Sequential changes to an antibody Fv against a DUF4325 domain-containing protein

The target is a DUF4325 domain-containing protein from Pseudomonadota, which may be one domain of a longer chain: MAVQKVLNIAKDFSRYPAGRVVTDGPYSGQGFREEFLVPAMEAGEKFTIDLDGTRGYGSSFLEEAFGGLVREGYSSEKILSLLTFQTNDESLIIEIREYIKDA

Starting antibody Fv, numbered sequentially along each chain, with H: for heavy and L: for light: VH: QVQLVQSGAEVKKPGSSVKVSCKASGGSFNNQVISWVRQAPGQGLEWMGGIFILFMATNYAQKFQGRVTITADESTSTAYMELSSLRSEDTAVYYCARRGYPEVEDGPPSRQPDIIWGQGTTVTVSS VL: QSALTQPASVSASPGQSITISCTGTSSDFFKSNYVSWYQQHPGKAPKLLIFDVNKRPSGVSHRFSGSKSGNTASLTISGLQAEDEADYYCSSRVRVYMEVFGTGTKVTVL

Structure prediction before any mutation:
């Protein structure tokens, strides 16, 4: 029985993720993608992203982090097959899935 | 405070395998990257591969693909590097190195990396 | 073979400044800001001097500074001291657990 890994953005990355690319600051969407999401995708196992505990998410952060995975060469179907989301704000899930589909 | 302690020196015959351990003590293991880097006598640093502990995700330098295996045991905070089909040019000091970002309980995670090198393990391959 | 080229050696007198270059063989090596510099004294493990192009860890002298321009990263050592005599390596982190080291530079203090 596989234990599904949990990636908690507030605890593992930042309580205030912000910006699109690494030159925007230390907690950018590009930084999060490259440090956490790409390794998770390359492991090839299902994992949960816990979105709670931050001070919010800008659209550029979310689009670069998750839409950026498609631009890295991962198919939208593969991404959505591995990622699940945990949040008290389900509108974030909708937004993120749109970025993955529209990238 | 945080230390990486590697297993002791080894003398090996060509064609055999070596497995070097790297035990992390005095710190968190969960969001670390453990890299393996070797240095042949009089030569530069050569990255062999690494593992991201959170996902057990590995990557290897193309030169070593198929001969190197990197694993980790979270319960003992120990990473391992195994190099097979040893040749004389594999004689080197093998280092593990850890990169992690300390958690800060009452603030954002630190982005000043905590990078620690093990003491090195000498592997000698001779007939 | 290494994808990051450094000069084999650099020498200068105490008090002078030196700069060590680190040039990628492909323009993709330095698109991100994941450039590090390491110091290694004989018989010792490497020590981190600079991360993320130009940032110093706690305890590293401000005499060490880093920069990047195009496909070249640079380490500058100002106020050269005898203990700075060592080997210096740049590295580029292409992925979080994939790293490439430079060819290394021996610094000699005259």
């Amino acid at each position: 029985m596989a234990v599904q890994k949990v990636l908690n953005i507030a605890k593992d990355f930042s309580r205030y993720p912000a910006g699109r690319v690494v030159t925007d600051g230390p907690y950018s969407g590009q930084g999060f993608r490259e440090e956490f999401l790409v390794p998770a995708m390359e492991a090839g196992e299902k994992f949960t992203i816990d979105l709670d505990g931050t001070r919010g998410y800008g659209s550029s952060f979310l689009e670069e982090a998750f839409g950026g995975l498609v631009r890295e060469g991962y198919s939208s179907e593969k991404i959505l097959s591995l990622l699940t989301f945990q949040t008290n704000d389900e509108s974030l899930i909708i937004e993120i899935r749109e970025y993955i589909k529209d990238a | 405070q945080v230390q990486l302690v590697q297993s002791g020196a080894e003398v090996k015959k060509p064609g055999s395998s070596v497995k070097v351990s790297c035990k992390a003590s005095g710190g968190s293991f969960n969001n670390q990257v453990i890299s393996w880097v070797r240095q042949a006598p009089g030569q530069g640093l050569e990255w062999m591969g690494g593992i991201f502990i959170l996902f057990m995700a590995t990557n290897y330098a193309q030169k070593f693909q198929g001969r190197v295996t990197i694993t980790a045991d979270e319960s003992t905070s120990t990473a391992y590097m195994e190099l097979s089909s040893l040749r004389s040019e594999d004689t080197a000091v093998y280092y593990c190195a850890r990169r992690g970002y300390p958690e800060v309980e009452d603030g954002p995670p630190s982005r000043q990396p905590d990078i620690i090198w093990g003491q090195g393990t000498t592997v000698t391959v001779s007939s | 073979q290494s994808a990051l080229t450094q000069p084999a050696s650099v020498s200068a007198s105490p008090g002078q400044s030196i700069t060590i270059s680190c040039t990628g063989t492909s323009s993709d090596f330095f698109k991100s800001n994941y450039v590090s510099w390491y110091q290694q004294h004989p018989g010792k493990a490497p020590k981190l001097l600079i991360f993320d192009v130009n940032k110093r860890p706690s305890g590293v002298s401000h005499r060490f500074s880093g920069s990047k321009s195009g496909n070249t990263a640079s380490l500058t050592i100002s106020g050269l001291q005898a203990e700075d005599e060592a080997d210096y390596y740049c590295s580029s982190r292409v992925r979080v657990y994939m790293e490439v080291f430079g060819t290394g530079t021996k610094v000699t203090v005259l």

Every structure and every effect on binding described here is computed, not measured, and may be wrong.

1. The first round makes three changes to the starting design: H:Phe52Lys + H:Asp106Trp + L:Val96Tyr. H:Phe52, in CDR-H2, lies against target Phe36 and Pro39. H:Asp106, in CDR-H3, has only a marginal contact with target Arg15. L:Val96, in CDR-L3, touches target Glu35 and Pro39. Scoring of H:Phe52Lys + H:Asp106Trp + L:Val96Tyr against the target places the variant above the starting design in predicted binding, a plain improvement, and it becomes the current lead. H:Lys52 keeps the contacts with Phe36 and Pro39, H:Trp106 finds no steady partner on the target, and L:Tyr96 now reaches Val38, Pro39 and Glu42. The larger aromatic side chain at L:96 probably covers more of the target surface, but the three changes arrive together and their shares cannot be separated.

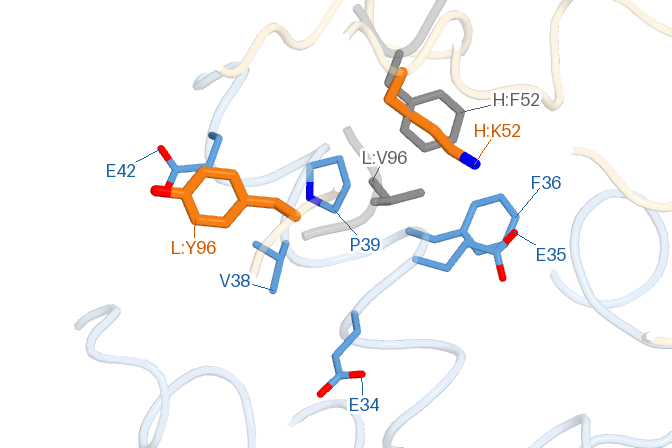
Close-up of L:Val96Tyr and H:Phe52Lys with target residues Glu34, Glu35, Phe36, Val38, Pro39 and Glu42; the old side chains are gray, the new ones orange and the target's residues blue. In every panel, a dashed line is a polar contact in that particular model; some don't hold up in repeat predictions, and the text doesn't count them.

2. The second round combines H:Lys52Tyr + H:Pro109Tyr. In the current lead, H:Lys52 rests on target Phe36 and Pro39, while H:Pro109, in CDR-H3, rests on target Tyr27. Model output for H:Lys52Tyr + H:Pro109Tyr is strongly impaired predicted binding to the target, and the current lead stays. The model does not settle on a reliable placement for either tyrosine, so no new contacts can be read. Exchanging lysine for tyrosine removes a positive charge close to the acidic residues Glu34 and Glu35, which may contribute, though the change at H:109 could matter as much.

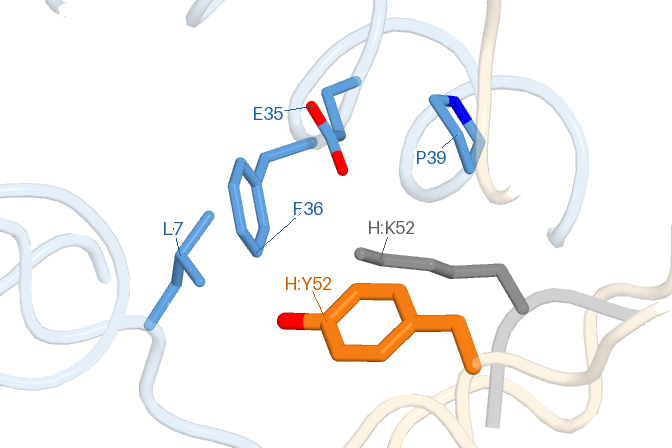
Close-up of H:Lys52Tyr with target residues Leu7, Glu35, Phe36 and Pro39.

3. The third round tests H:Pro109Leu + L:Tyr96Lys. H:Pro109 again starts from its contact with target Tyr27, and L:Tyr96 from its contacts with target Val38, Pro39 and Glu42. As a result of H:Pro109Leu + L:Tyr96Lys, predicted affinity decreases by a large margin, and the current lead is retained. H:Leu109 has only a faint contact with Pro26. L:Lys96 forms a salt bridge with Glu42 but no longer touches Val38 or Pro39. The new charge pair seems not to repay the lost nonpolar contact, although the leucine may carry part of the penalty.

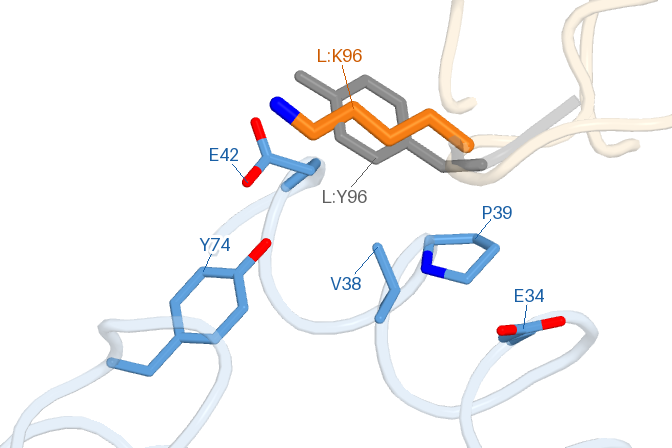
Close-up of L:Tyr96Lys with target residues Glu34, Val38, Pro39, Glu42 and Tyr74.

4. The fourth round is the single change H:Lys52Phe, which restores the starting residue in CDR-H2 while leaving the rest of the current lead intact. The lysine it replaces lies on target Phe36 and Pro39. The entry for H:Lys52Phe lists its predicted effect on binding as strongly unfavorable, and the current lead stands. The phenylalanine has no dependable modelled position. Because nothing else changes, the loss belongs to this substitution. A likely reason is the missing positive charge beside an acidic stretch of the target, which would also fit the tyrosine tried here earlier.

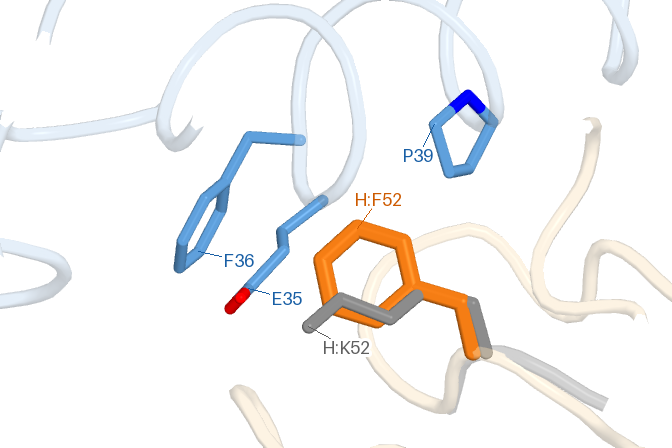
Close-up of H:Lys52Phe with target residues Glu35, Phe36 and Pro39.

5. The fifth round changes two light-chain tyrosines, L:Tyr34Pro + L:Tyr96Ser. L:Tyr34, in CDR-L1, lies against target Val22; L:Tyr96 covers target Val38, Pro39 and Glu42. Scoring of L:Tyr34Pro + L:Tyr96Ser against the target places it plainly below the current lead in predicted binding, so neither change is kept. L:Pro34 makes no steady contact. L:Ser96 bonds through its side chain to the backbone of Glu34 and touches Glu35. Elsewhere, H:Arg99 gains a salt bridge with Glu35, and the backbone of L:Ser32 gains a hydrogen bond to Gln30. These gains apparently do not compensate for two aromatic side chains replaced by smaller ones, and the pair does not show which loss weighs more.

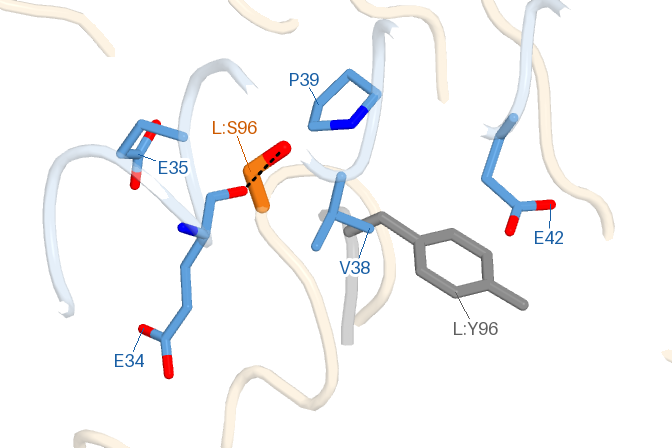
Close-up of L:Tyr96Ser with target residues Glu34, Glu35, Val38, Pro39 and Glu42.

6. The sixth round is the single change L:Arg93Phe in CDR-L3. In the current lead this arginine has no steady contact with the target, although in the starting design it forms a salt bridge with target Glu35. Model output for L:Arg93Phe is strongly impaired predicted binding to the target, and the current lead is unchanged. The model gives no trustworthy position for the phenylalanine. The contacts of the current lead do not account for so large a loss; the removal of a positive charge near Glu34 and Glu35 is a possible cause.

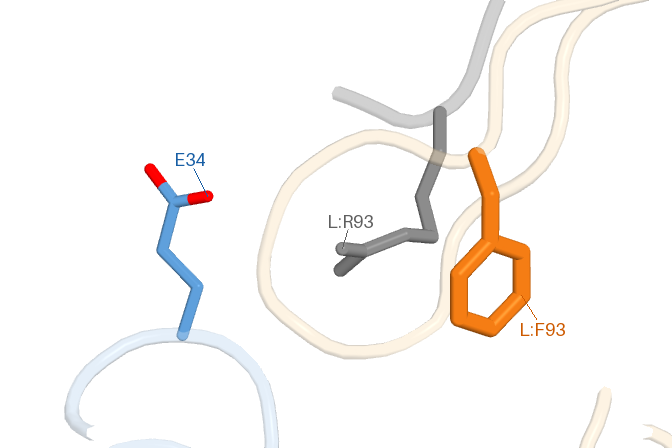
Close-up of L:Arg93Phe with target residue Glu34.

7. The seventh round pairs H:Phe55Leu + L:Arg95Ala. H:Phe55, in CDR-H2, sits among target Leu7, Pro39, Ala40 and Phe47, and L:Arg95, in CDR-L3, forms a salt bridge with target Glu72. As a result of H:Phe55Leu + L:Arg95Ala, predicted affinity decreases by a large margin, and the current lead remains. Neither new side chain is placed with confidence. Leucine is smaller than phenylalanine and lacks its ring, while alanine cannot form a salt bridge; either loss could be responsible, and the round does not separate them.

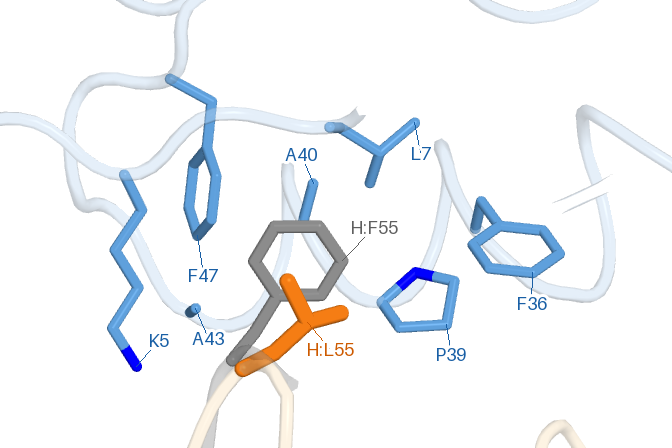
Close-up of H:Phe55Leu with target residues Lys5, Leu7, Phe36, Pro39, Ala40, Ala43 and Phe47.

8. The eighth round makes two changes in CDR-H3, H:Tyr101Ser + H:Arg111Glu. H:Tyr101 has a marginal contact with target Glu35. H:Arg111 is busier: its side chain bonds to the backbone of target Pro26, lies against Pro26 and Tyr27, and forms a salt bridge with Glu35. The entry for H:Tyr101Ser + H:Arg111Glu lists its predicted effect on binding as strongly unfavorable, and the current lead is kept. No reliable contacts can be assigned to the new residues. Glutamate at H:111 would set like charges near each other at Glu35, a probable source of repulsion, but the loss of the tyrosine may also count.

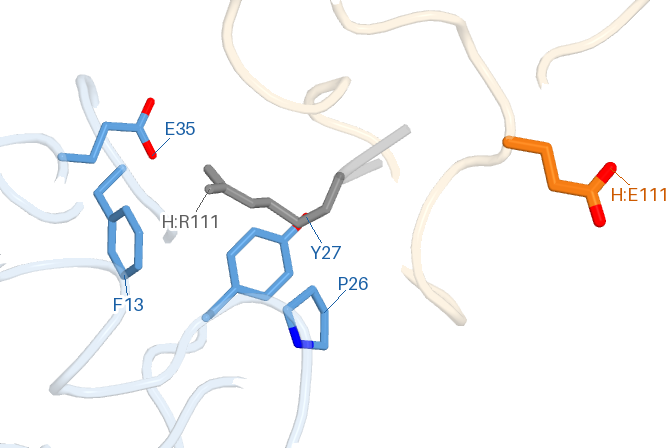
Close-up of H:Arg111Glu, with the variant laid onto the earlier design's pose, and target residues Phe13, Pro26, Tyr27 and Glu35.

9. The ninth round combines H:Leu54Ala + H:Tyr101Glu. H:Leu54, in CDR-H2, grazes target Lys5, Leu7, Asp12 and Phe36, and H:Tyr101 grazes target Glu35. Scoring of H:Leu54Ala + H:Tyr101Glu against the target places it far below the current lead in predicted binding, and neither change is carried forward. Both new residues lack a dependable position. The glutamate brings a negative charge towards Glu35, which is likely unwelcome, yet the shorter side chain at H:54 cannot be excluded as a cause.

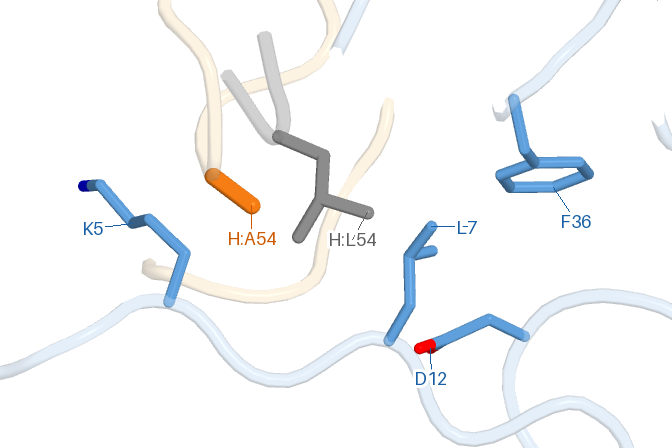
Close-up of H:Leu54Ala with target residues Lys5, Leu7, Asp12 and Phe36.

10. The tenth round returns to the same CDR-H2 position with one change, H:Leu54Tyr. The leucine has its light contacts with target Lys5, Leu7, Asp12 and Phe36. Model output for H:Leu54Tyr is strongly impaired predicted binding to the target, and the current lead stays in place. The tyrosine is not confidently placed. As the only change, it bears the whole loss; its greater bulk is probably a poor match for a site where leucine is lightly held.

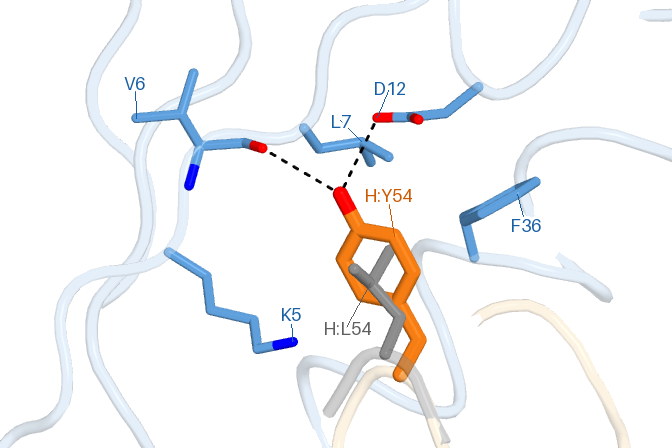
Close-up of H:Leu54Tyr with target residues Lys5, Val6, Leu7, Asp12 and Phe36.

11. The eleventh round joins H:Gly107Ser + L:Arg93Glu. H:Gly107, in CDR-H3, only brushes target Tyr16, and L:Arg93 has no steady contact in the current lead. As a result of H:Gly107Ser + L:Arg93Glu, predicted affinity decreases by a large margin, and the current lead is retained. Neither replacement has a reliable modelled position. Reversing the charge at L:93 near target Glu34 and Glu35 is a plausible cause, though the serine is not ruled out.

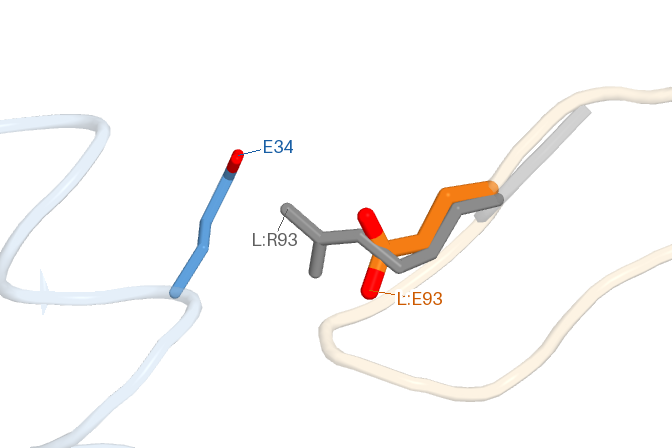
Close-up of L:Arg93Glu, with the variant laid onto the earlier design's pose, and target residue Glu34.

12. The twelfth round makes three heavy-chain changes, H:Ile53Pro + H:Met56Asp + H:Ser110Leu. H:Ile53 and H:Met56, both in CDR-H2, have no steady contact with the target. H:Ser110, in CDR-H3, forms a hydrogen bond through its backbone to target Tyr27. The entry for H:Ile53Pro + H:Met56Asp + H:Ser110Leu lists its predicted effect on binding as strongly unfavorable, and the current lead holds. H:Pro53 gains a faint contact with Lys5, H:Asp56 gains none, H:Leu110 keeps the backbone bond to Tyr27, and H:Phe55 now touches Phe36. These contacts do not explain the loss.

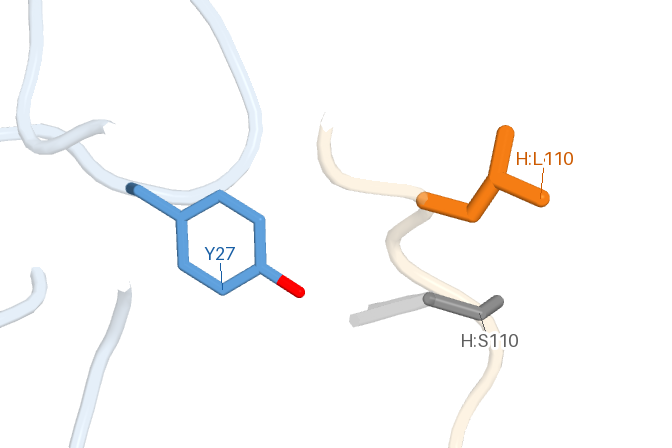
Close-up of H:Ser110Leu with target residue Tyr27.

13. The thirteenth round combines H:Leu54Phe + L:Asn33Asp + L:Arg95Lys. H:Leu54 has its light contacts with target Lys5, Leu7, Asp12 and Phe36; L:Asn33, in CDR-L1, grazes target Val22 and Thr23; L:Arg95 holds its salt bridge with Glu72. Scoring of H:Leu54Phe + L:Asn33Asp + L:Arg95Lys against the target places it far below the current lead in predicted binding, and all three changes are dropped. H:Phe54 touches Lys5 and Leu7 and bonds to Lys5 through its backbone, and L:Asp33 touches Thr23, but L:Lys95 has no steady contact. H:Phe55 exchanges Leu7 for Phe36, H:Tyr101 gains Tyr27, and H:Arg111 loses its bond to the Pro26 backbone. The missing salt bridge to Glu72 may contribute, but no single change can be blamed.

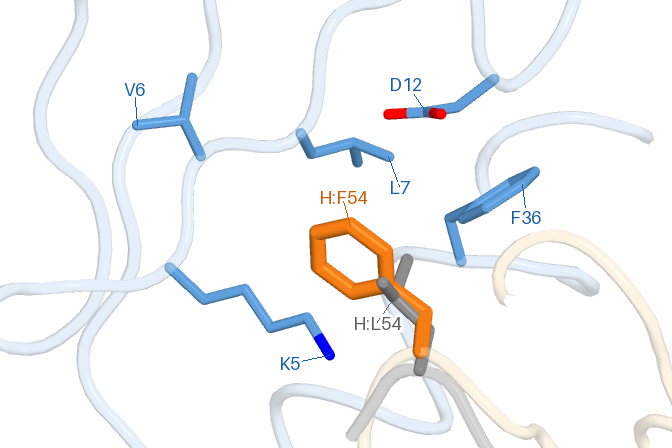
Close-up of H:Leu54Phe with target residues Lys5, Val6, Leu7, Asp12 and Phe36.

14. The fourteenth round is the single change L:Tyr96His in CDR-L3, where the tyrosine covers target Val38, Pro39 and Glu42. Model output for L:Tyr96His is plainly impaired predicted binding to the target, and the current lead keeps its tyrosine. The histidine has only a slight contact with Glu34. Its smaller, more polar ring probably suits the nonpolar Val38 and Pro39 less well, and here the loss can be assigned to this position alone.

15. The fifteenth round pairs H:Ala57Gly + H:Pro109Met. H:Ala57, in CDR-H2, touches target Pro39, and H:Pro109 touches target Tyr27. As a result of H:Ala57Gly + H:Pro109Met, predicted affinity plainly decreases, and the current lead remains. H:Gly57 only skims Ala43, and H:Met109 has no steady contact, while H:Tyr101 gains one with Glu35. Two small nonpolar contacts disappear, which may explain the result, but their separate weights are unknown.

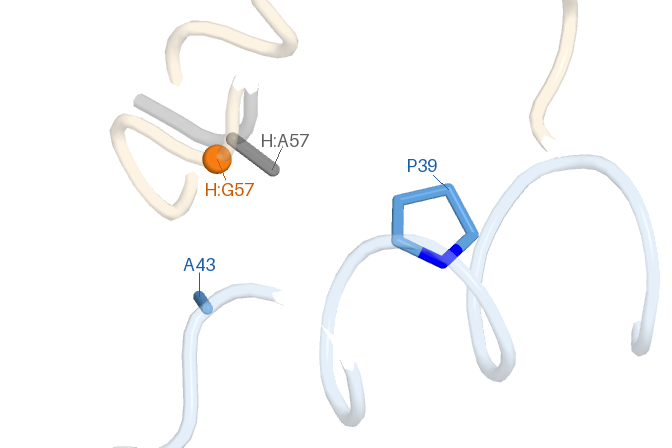
Close-up of H:Ala57Gly with target residues Pro39 and Ala43.

16. The sixteenth round combines H:Arg111Ile + L:Tyr97Leu. H:Arg111 has its contacts with target Pro26 and Tyr27, its side-chain bond to the Pro26 backbone and its salt bridge with Glu35. L:Tyr97, in CDR-L3, touches target Pro39. The entry for H:Arg111Ile + L:Tyr97Leu lists its predicted effect on binding as favorable, a plain gain, and this variant becomes the current lead. H:Ile111 has no steady contact and L:Leu97 only a slight one with Pro39. Elsewhere, H:Arg99 forms a salt bridge with Glu35 and H:Tyr101 reaches Phe13 and Tyr27, while L:Arg95 loses its salt bridge with Glu72. H:Arg99 perhaps takes over the charge pairing that H:Arg111 gives up; the two changes are not tested apart.

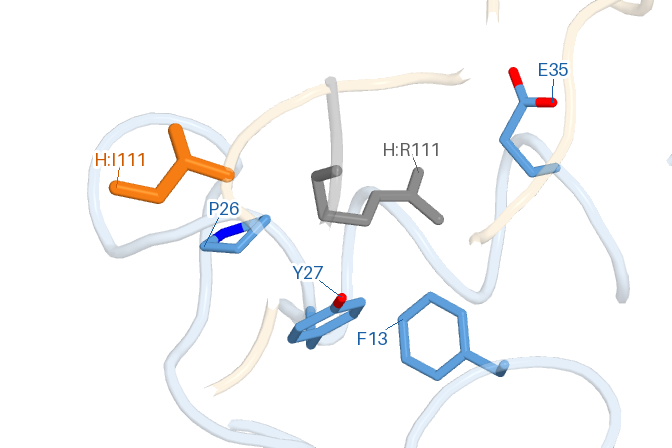
Close-up of H:Arg111Ile with target residues Phe13, Pro26, Tyr27 and Glu35.

17. The seventeenth round builds on this new lead with H:Phe55Tyr + L:Ser32Ala + L:Arg95Asn. H:Phe55 sits among target Lys5, Leu7, Pro39, Ala40 and Phe47; L:Ser32, in CDR-L1, grazes Val22 and Gln30; L:Arg95 now only grazes Glu42 and Tyr74. Scoring of H:Phe55Tyr + L:Ser32Ala + L:Arg95Asn against the target places it far below the current lead in predicted binding, and none of the three is kept. H:Tyr55 bonds through its side chain to the Phe36 backbone and touches Phe36, Pro39, Ala40 and Phe47, but not Lys5 or Leu7. L:Ala32 still grazes Val22, and L:Asn95 has no steady contact. H:Asn31 loses Phe36, and H:Lys52 and H:Ala57 both lose Pro39. The added polar group at H:55 may fit this largely nonpolar site poorly, although the other changes may share the cost.

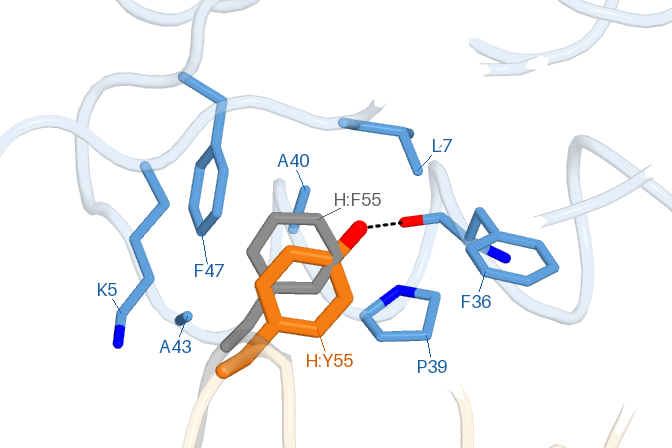
Close-up of H:Phe55Tyr with target residues Lys5, Leu7, Phe36, Pro39, Ala40, Ala43 and Phe47.

18. The eighteenth round is the single change H:Asn30Arg in CDR-H1, at a position where the asparagine has no steady contact with the target. Model output for H:Asn30Arg is plainly improved predicted binding to the target, and the variant becomes the current lead. The side chain of H:Arg30 bonds to the backbone of Val6 and forms a salt bridge with Asp12. The gain can be assigned to this change, and the pairing of opposite charges is its likely source.

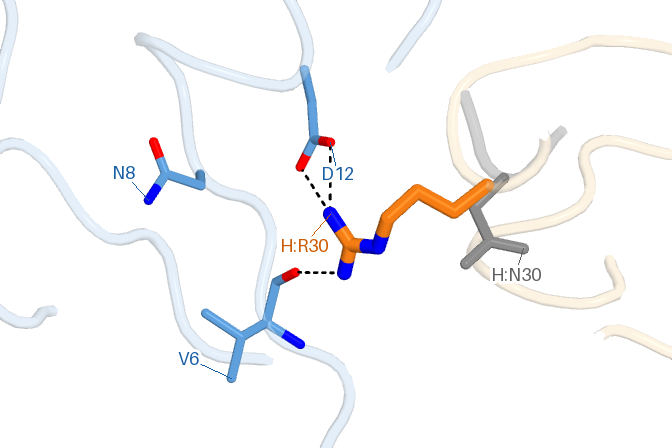
Close-up of H:Asn30Arg with target residues Val6, Asn8 and Asp12.

The variant from the eighteenth round is the best overall, with predicted binding far better than that of the starting design. It carries H:Asn30Arg, H:Phe52Lys, H:Asp106Trp, H:Arg111Ile, L:Val96Tyr and L:Tyr97Leu: VH: QVQLVQSGAEVKKPGSSVKVSCKASGGSFRNQVISWVRQAPGQGLEWMGGIKILFMATNYAQKFQGRVTITADESTSTAYMELSSLRSEDTAVYYCARRGYPEVEWGPPSIQPDIIWGQGTTVTVSS VL: QSALTQPASVSASPGQSITISCTGTSSDFFKSNYVSWYQQHPGKAPKLLIFDVNKRPSGVSHRFSGSKSGNTASLTISGLQAEDEADYYCSSRVRYLMEVFGTGTKVTVL

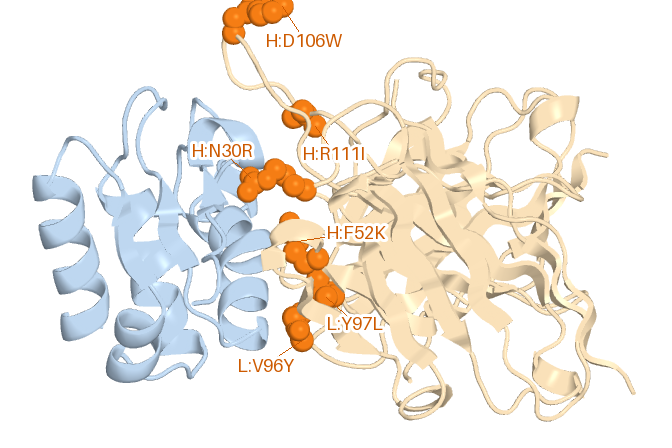
The whole final complex, with the target in pale blue, the binder in pale orange and the side chains that differ from the start shown as orange spheres.

Taken together, the predictions favor a binder that sets positive charge against the target's acidic residues and nonpolar or aromatic surface against the patch between them. The clearest evidence comes from single changes. Arginine at H:30 suits Asp12. Lysine at H:52, beside Phe36 and Pro39, is preferred to phenylalanine, and in the final model it also bonds to the Glu35 backbone. Arginine at L:93, paired with Glu35 in the final model, is preferred to phenylalanine, tyrosine at L:96 to histidine over Val38 and Pro39, and leucine at H:54 to tyrosine.

Other preferences rest on combined changes and are less certain. H:Phe55 appears to need a full, nonpolar ring among Leu7, Pro39, Ala40 and Phe47, since both leucine and tyrosine appear only in losing variants. L:Arg95, near Glu72, is likewise never replaced without a predicted loss, even by lysine. Proline at H:109 and tyrosine at H:101 also look worth keeping. At H:111, arginine can give way to isoleucine, at least alongside L:Tyr97Leu, when H:Arg99 pairs with Glu35. The predictions advise against placing negative charge near Glu34 and Glu35, and against trading the nonpolar cover of Val38 and Pro39 for a lone polar or charged contact.